# A nanobody against the helical face of FliJ

A glutamate sat among the leucines on a helical face of our target, the flagellar protein FliJ from Endozoicomonas, and all three binding loops of the starting nanobody reached it.

The target: MTSVKLLTRWLQMQQLRYDKALSQAMQARNEFQKQQQQLDYLQQVQSDYNCAEGTTMKSVNLAGRKNFQQLVQDMSDKQNVQVKQVEEKWKNLTEKLIAEKKKLKSLEKLLDRQVKKEQRKTNQAEAKALDEWQANRHTEKTD

The starting nanobody: QVQLQESGGGLVQAGGSLRLSCAASGNIFSDDSMGWYRQAPGKEREFVAAITRYGVAIYADSVKGRFTISRDNAKNTVYLQMNSLKPEDTAVYYCASKYTFYWGQGTQVTVSS

In silico complex, binder last:
Amino acid sequence: MTSVKLLTRWLQMQQLRYDKALSQAMQARNEFQKQQQQLDYLQQVQSDYNCAEGTTMKSVNLAGRKNFQQLVQDMSDKQNVQVKQVEEKWKNLTEKLIAEKKKLKSLEKLLDRQVKKEQRKTNQAEAKALDEWQANRHTEKTD
Amino acid sequence: QVQLQESGGGLVQAGGSLRLSCAASGNIFSDDSMGWYRQAPGKEREFVAAITRYGVAIYADSVKGRFTISRDNAKNTVYLQMNSLKPEDTAVYYCASKYTFYWGQGTQVTVSS
Repeated sequence: MTSVKLLTRWLQMQQLRYDKALSQAMQARNEFQKQQQQLDYLQQVQSDYNCAEGTTMKSVNLAGRKNFQQLVQDMSDKQNVQVKQVEEKWKNLTEKLIAEKKKLKSLEKLLDRQVKKEQRKTNQAEAKALDEWQANRHTEKTD
Repeated sequence: QVQLQESGGGLVQAGGSLRLSCAASGNIFSDDSMGWYRQAPGKEREFVAAITRYGVAIYADSVKGRFTISRDNAKNTVYLQMNSLKPEDTAVYYCASKYTFYWGQGTQVTVSS
């Protein structure tokens, strides 16, 4: 197996690792966005309730209003914890993705250098063979 | 601001061939590996093929021996020659700048049995 063939096999294996890491990071990003949207909704409910309180509305049970405000606050607190946990998972998977990308790019650079090196050796051998052929042809011609 | 524009998709019978093209605007093409990915309905996007700037190609096992990726750096264009097409090759095919995450709009390939 040539060095180019070996490096190409390693590149294909690292491509699979990179694709898996990409899929995992994208899934974690989507989960974070979902959880953040739920938090934004809860914060909008709180905002809308406070705004409605400042407009004309009929008197309501004060204890019921306080219970609703506390319920939404408790839900928002729990959701914020969940958002932070999912964000940390996404951050960790993104760091792994970046590391796998660096490995993949390093292998590509190594492979490209090896291809260039083998092409240079082939060109040098061909140039030497041409020089030798021309020298022998010139010698025969001048006899 | 790099734009990638795929073309060459369409409907083809099983066993047939298609050639996809991806034209890149801007200068990212010469410094990056370029690739093709595909996404079938209800599935995650999957890797198909990639080519380095010096022309070394790699392929997913599912397409190896049937698909050929190439690039023309002077035209800033990547090609995917797809032969011996199977119904399972049906997908939207995306061209990508592999490390800068620029993506094309995709081109539909449909392989009928």

Every structure here was modelled, and each mutation's effect was deduced from those predictions rather than measured. Numbering ran sequentially along each chain, following no antibody scheme.

That glutamate was Glu108. The binder's Ser33, in CDR1, hydrogen-bonded to it, and Thr52, in CDR2, rested against it. From CDR3, Lys98 offered a salt bridge and Tyr99 a hydrogen bond. Each design was compared with the parent sequence, meaning the best one so far.

## Design 1

The mutation p.Ile58Thr reduced predicted binding. In CDR2, Ile58 had lain against the target's Leu11, Gln12 and Gln15, whereas the variant could not be placed reliably. Smaller, polar threonine probably covered that patch less well.

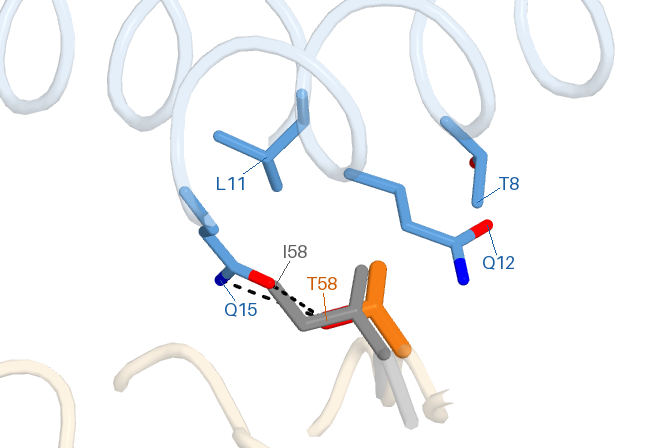
The p.Ile58Thr site, with the old side chain gray, the new one orange, and target Thr8, Leu11, Gln12 and Gln15 blue. Here and below, any dashes link polar atoms that lie close in one sampled model; the discussion ignores those that don't recur across predictions.

## Design 2

With p.Thr52Pro/p.Tyr59His/p.Phe101Tyr, predicted binding was reduced. The binder's Thr52 had hydrogen-bonded to target Asp112 and its Tyr59 backbone to Gln12, while its Phe101 touched target Tyr18 and Lys101. No dependable complex emerged. Proline lacks threonine's hydroxyl, but any of the three mutations could have been responsible.

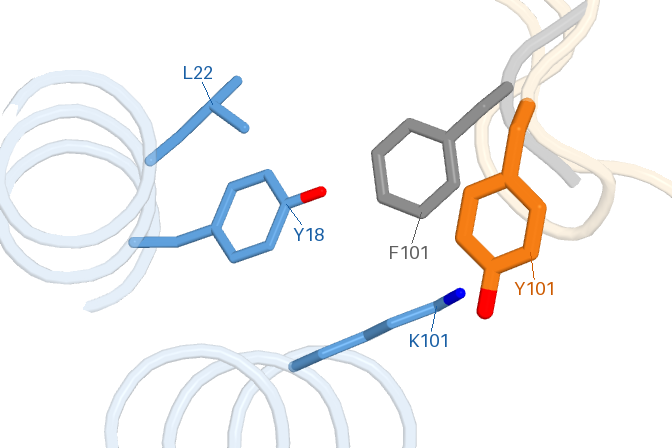
The p.Phe101Tyr mutation, overlaid on the parent pose, near target Tyr18, Leu22 and Lys101.

## Design 3

The pair p.Lys98Arg/p.Thr100Ser left predicted binding essentially unchanged, and the parent sequence stayed. Arginine, also positive, kept the salt bridge to target Glu108 and the hydrogen bond to Gln15, trading contact with Leu104 for a backbone hydrogen bond to Tyr18. Binder residue 100 only grazed target Lys101 either way.

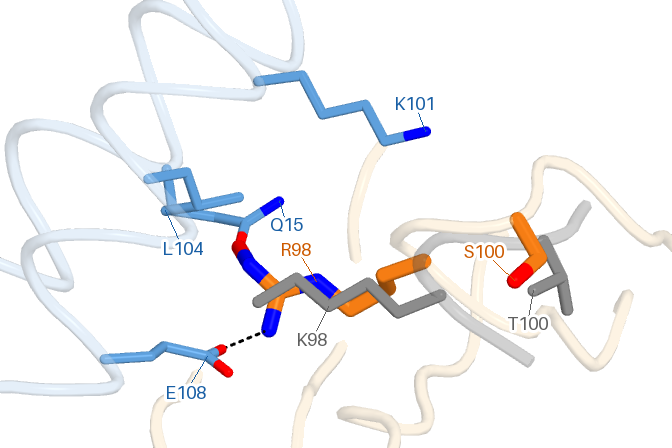
The p.Lys98Arg/p.Thr100Ser sites with target Gln15, Lys101, Leu104 and Glu108.

## Design 4

After p.Ile58Ser, predicted binding was reduced. No convincing arrangement replaced isoleucine's packing against target Leu11, Gln12 and Gln15. Like threonine before it, serine suggested that a small polar side chain suited this spot poorly.

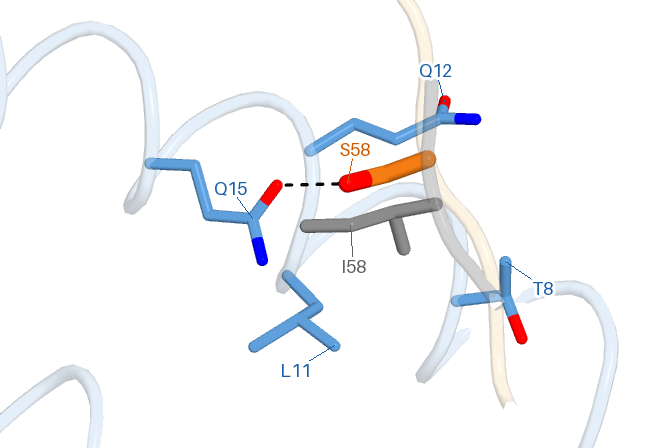
The p.Ile58Ser site with target Thr8, Leu11, Gln12 and Gln15.

## Design 5

Combining p.Tyr54Asn/p.Tyr99Glu reduced predicted binding and left the docking uncertain. Binder Tyr54 had leaned on target Asp112 and Lys116, and Tyr99 had spread across target Lys101, Leu104, Lys105 and Glu108. Replacing that ring with a negative charge near Glu108 was plausibly costly, though it was never tested alone.

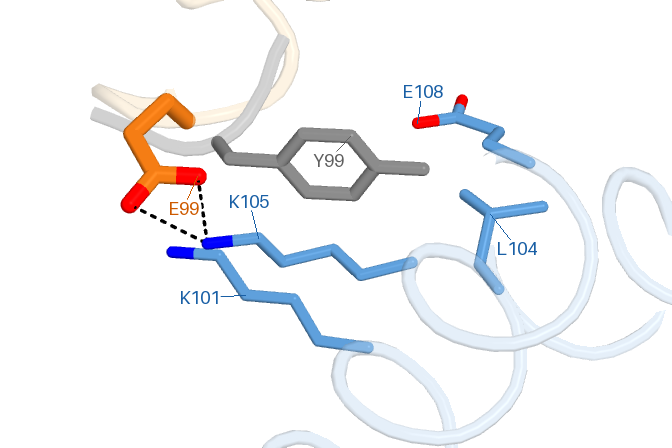
The p.Tyr99Glu site with target Lys101, Leu104, Lys105 and Glu108.

## Design 6

On its own, p.Lys98Leu reduced predicted binding. Lysine had touched target Leu104 while bonding to Gln15 and Glu108; the variant found no reliable fit. Leucine can make neither polar bond, so hydrocarbon alone was apparently insufficient.

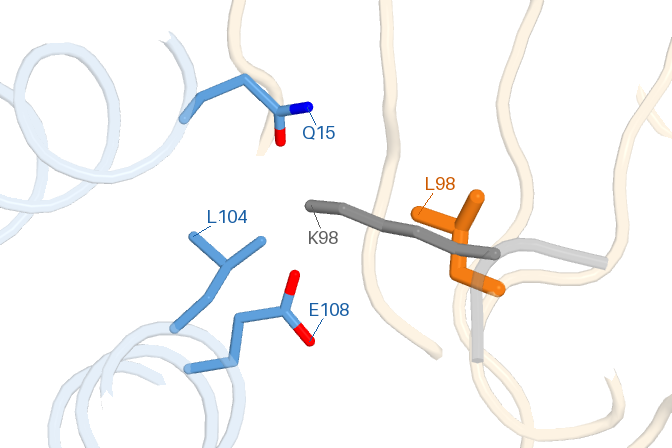
The p.Lys98Leu mutation, overlaid on the parent pose, near target Gln15, Leu104 and Glu108.

## Design 7

With p.Thr100Val, predicted binding was about the same, and the mutation was not kept. Threonine had merely brushed target Lys101, and valine made no lasting contact, suggesting that this CDR3 side chain contributed little.

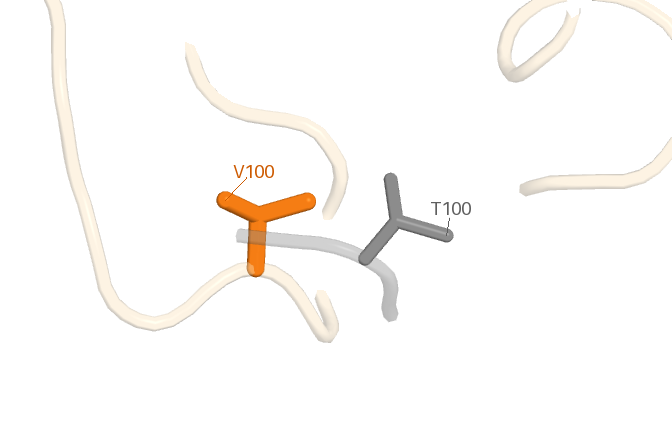
The p.Thr100Val site, with no target residue near enough to draw.

## Design 8

The combination p.Tyr54Asn/p.Tyr59His/p.Lys98Trp reduced predicted binding, yielding no trustworthy placement. The two tyrosines had met target Asp112, Lys116 and Gln12. Bulky, neutral tryptophan could not reproduce lysine's salt bridge to target Glu108, a likely cost, although the CDR2 mutations may also have mattered.

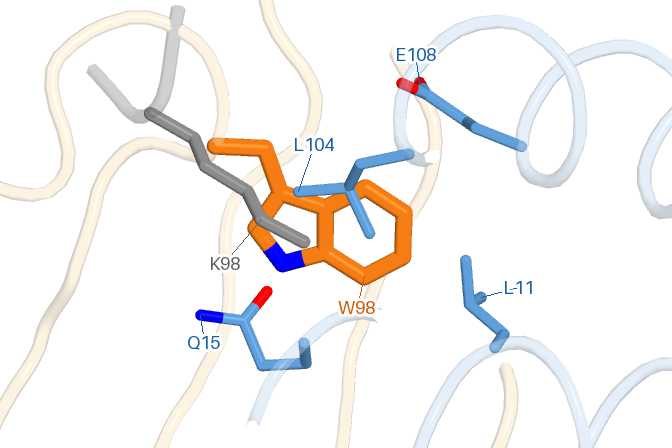
The p.Lys98Trp site with target Leu11, Gln15, Leu104 and Glu108.

## Design 9

Reversing a charge with p.Lys98Glu reduced predicted binding. Lysine had paired with target Glu108, which a glutamate would be expected to repel, and the complex became uncertain. Only arginine had matched lysine here, pointing to a need for positive charge.

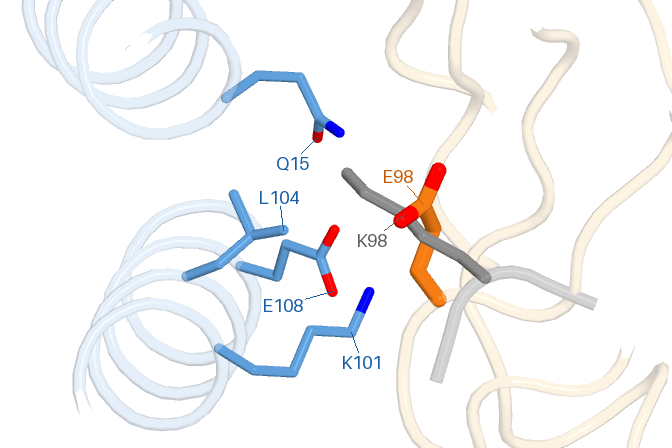
The p.Lys98Glu site with target Gln15, Lys101, Leu104 and Glu108.

## Design 10

For p.Thr52Tyr/p.Ala57Thr/p.Ile58Ser, all in CDR2, predicted binding was reduced. Thr52 had bonded to target Asp112, Ala57 had skimmed target Thr8, and Ile58 had covered target Leu11; the new contacts were unresolved. The serine, already unfavorable alone, may have been explanation enough.

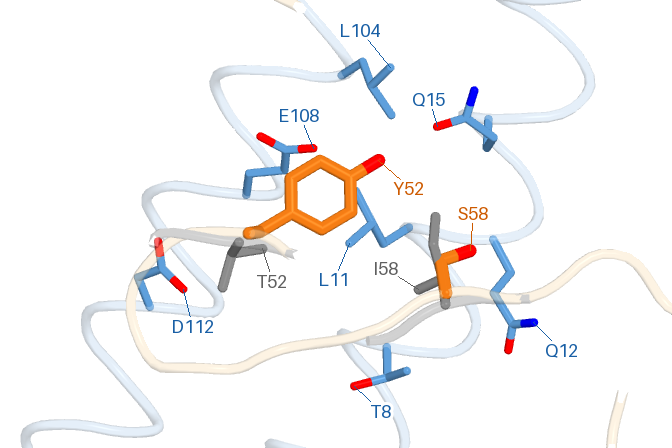
The p.Thr52Tyr/p.Ile58Ser mutations, overlaid on the parent pose, near target Leu11, Gln15, Glu108 and Asp112.

## Design 11

Next came p.Thr52Ile/p.Tyr54Glu/p.Ile58Val, which reduced predicted binding and gave no clear docking. Isoleucine removed the hydroxyl that suited target Asp112, glutamate brought a like charge near that aspartate, and valine offered target Leu11 less surface. These possible costs could not be separated.

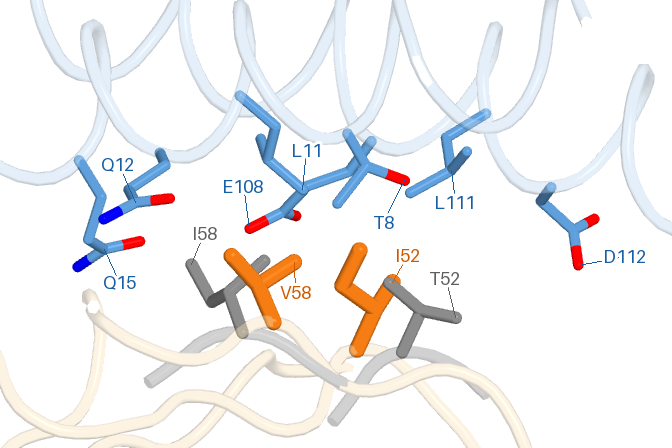
The p.Thr52Ile/p.Ile58Val sites with target Leu11, Gln15, Glu108 and Asp112.

## Design 12

The mutation p.Tyr54Gly improved predicted binding and entered the parent sequence. Tyrosine had rested on target Asp112 and Lys116; glycine instead made a backbone hydrogen bond to Asp112. Lacking a side chain, it may have let CDR2 bend closer to the helix.

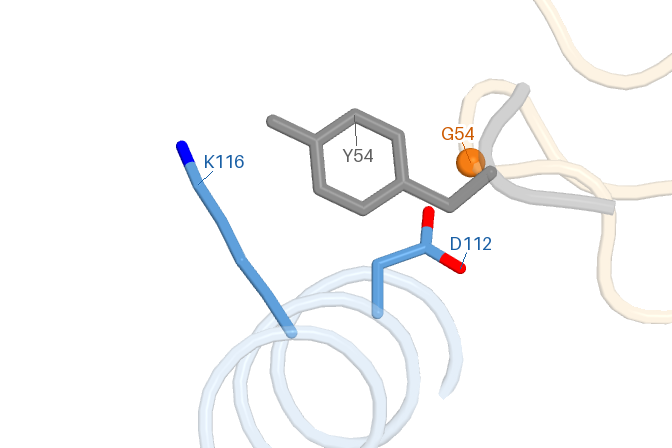
The p.Tyr54Gly site with target Asp112 and Lys116.

## Design 13

With p.Thr52His/p.Val56Phe/p.Ile58Val, predicted binding was sharply reduced. In the parent sequence, Thr52 had met target Glu108 and Asp112, Val56 target Leu111, and Ile58 the patch around target Leu11. The variant had no credible placement. Two new rings might have crowded CDR2, but neither was tested alone.

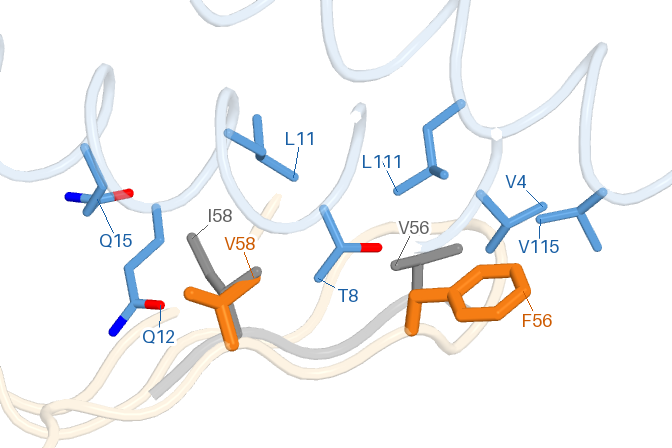
The p.Val56Phe/p.Ile58Val sites with target Leu11, Gln15, Leu111 and Val115.

## Design 14

In CDR3, p.Tyr99Ile/p.Phe101Arg greatly reduced predicted binding, leaving the geometry unsettled. Tyr99 had stretched along the target helix from Lys101 to Glu108, and binder Phe101 had touched target Lys101. Losing the broad tyrosine ring, placing arginine near lysine, or both could have contributed.

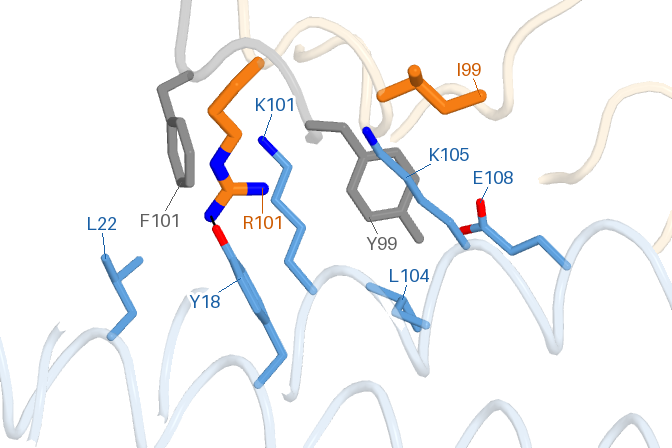
The p.Tyr99Ile/p.Phe101Arg sites with target Tyr18, Lys101, Leu104 and Glu108.

## Design 15

After p.Ser33Asn/p.Thr52Ile/p.Arg53Ile, predicted binding was much reduced, with no dependable fit. Ser33 and Thr52 had hydrogen-bonded to target Glu108 and Asp112 respectively, whereas binder Arg53 scarcely reached Asp112. Losing two small hydroxyl groups facing acids seemed the likeliest cause, though unproven.

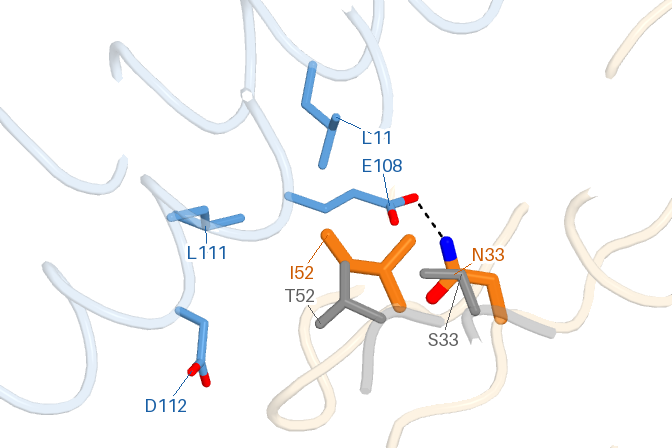
The p.Ser33Asn/p.Thr52Ile sites with target Leu11, Glu108, Leu111 and Asp112.

## Design 16

Together, p.Val56Asn/p.Ile58Phe improved predicted binding, and both were carried forward. Asparagine kept valine's contact with target Leu111, reached Val115 and hydrogen-bonded to Asp112. Phenylalanine retained target Leu11 and Gln15 while exchanging Gln12 for Glu108. The gain could have come from the amide, the wider ring or both.

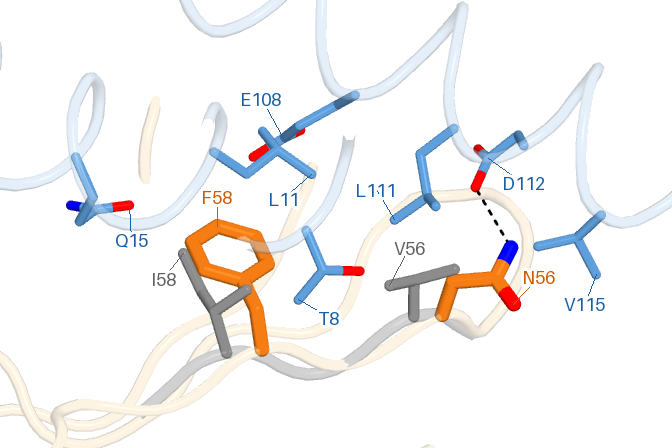
The p.Val56Asn/p.Ile58Phe sites with target Leu11, Gln15, Glu108, Leu111, Asp112 and Val115.

## Design 17

With p.Arg53Tyr/p.Tyr99Trp/p.Phe101Gly, predicted binding was improved, and all three were kept. Tryptophan preserved tyrosine's packing on target Lys101, Leu104, Lys105 and Glu108, but lost the Tyr18 contact and the hydrogen bond to Glu108. Glycine gave up phenylalanine's contact with target Leu22, and binder residue 53 still only grazed target Asp112. These contacts did not explain the gain.

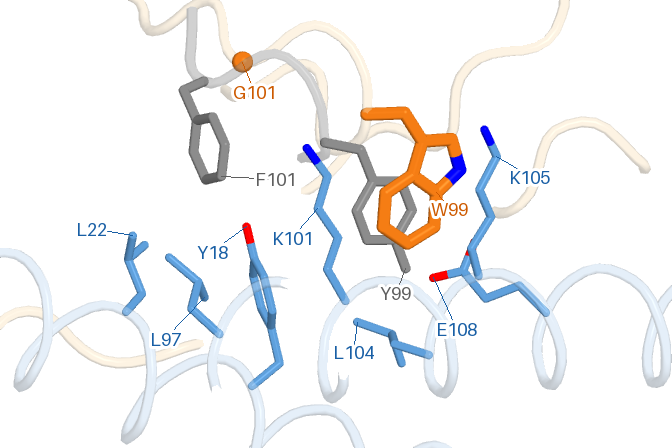
The p.Tyr99Trp/p.Phe101Gly sites with target Tyr18, Leu22, Lys101, Leu104, Lys105 and Glu108.

## Design 18

The set p.Ser33Glu/p.Phe58Leu/p.Tyr59Gln strongly reduced predicted binding, and no reliable complex formed. Ser33 had bonded to target Glu108, Phe58 had spanned target Leu11, Gln15 and Glu108, and Tyr59's backbone had held target Gln12. Charge repulsion at Glu108 and thinner packing were both plausible causes.

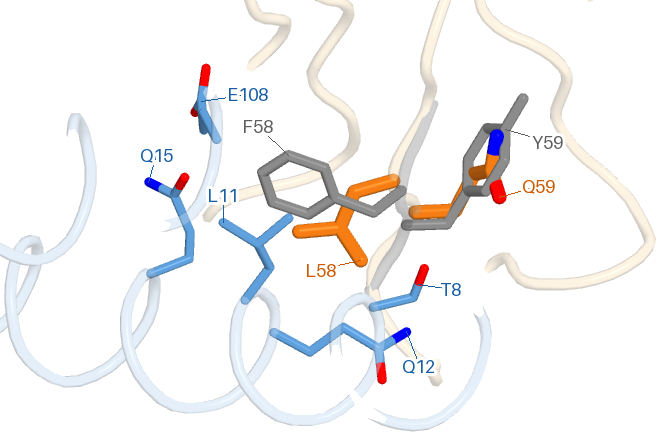
The p.Phe58Leu/p.Tyr59Gln mutations, overlaid on the parent pose, near target Leu11, Gln12, Gln15 and Glu108.

## What the predictions favored

The best overall was design 17: QVQLQESGGGLVQAGGSLRLSCAASGNIFSDDSMGWYRQAPGKEREFVAAITYGGNAFYADSVKGRFTISRDNAKNTVYLQMNSLKPEDTAVYYCASKWTGYWGQGTQVTVSS

It carried p.Arg53Tyr/p.Tyr54Gly/p.Val56Asn/p.Ile58Phe/p.Tyr99Trp/p.Phe101Gly. Predicted binding was greatly improved over the start, although the interface was modelled with only moderate confidence.

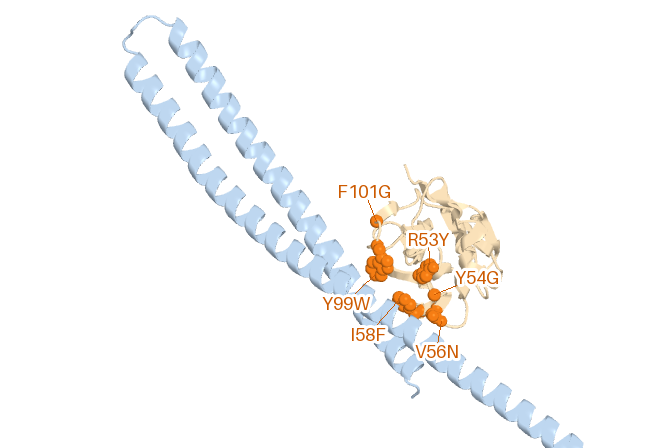
The final complex, with the target pale blue, the binder pale orange and side chains that differ from the start as orange spheres.

The predictions favored a binder built around the target's acidic pair. Glu108 was met by the binder's small, polar Ser33 and a positive side chain at 98, either lysine or arginine. Target Asp112 took hydrogen bonds from binder Thr52, Asn56 and the backbone of Gly54, the only gain traced to a single mutation.

Broad rings accompanied those bonds in the best design: Phe58 against target Leu11 and Gln15, and Trp99 along target Lys101 to Glu108. The binder's framework Tyr37 and Phe47 also met Gln15, and its Tyr59 backbone held Gln12, while its positions 53, 100 and 101 ended with little contact.

The predictions argued most directly against small polar residues at binder position 58 and against losing the positive charge at 98. More tentatively, since these mutations came only in combinations, they discouraged replacing Ser33 or Thr52, or giving up the aromatic ring at 99.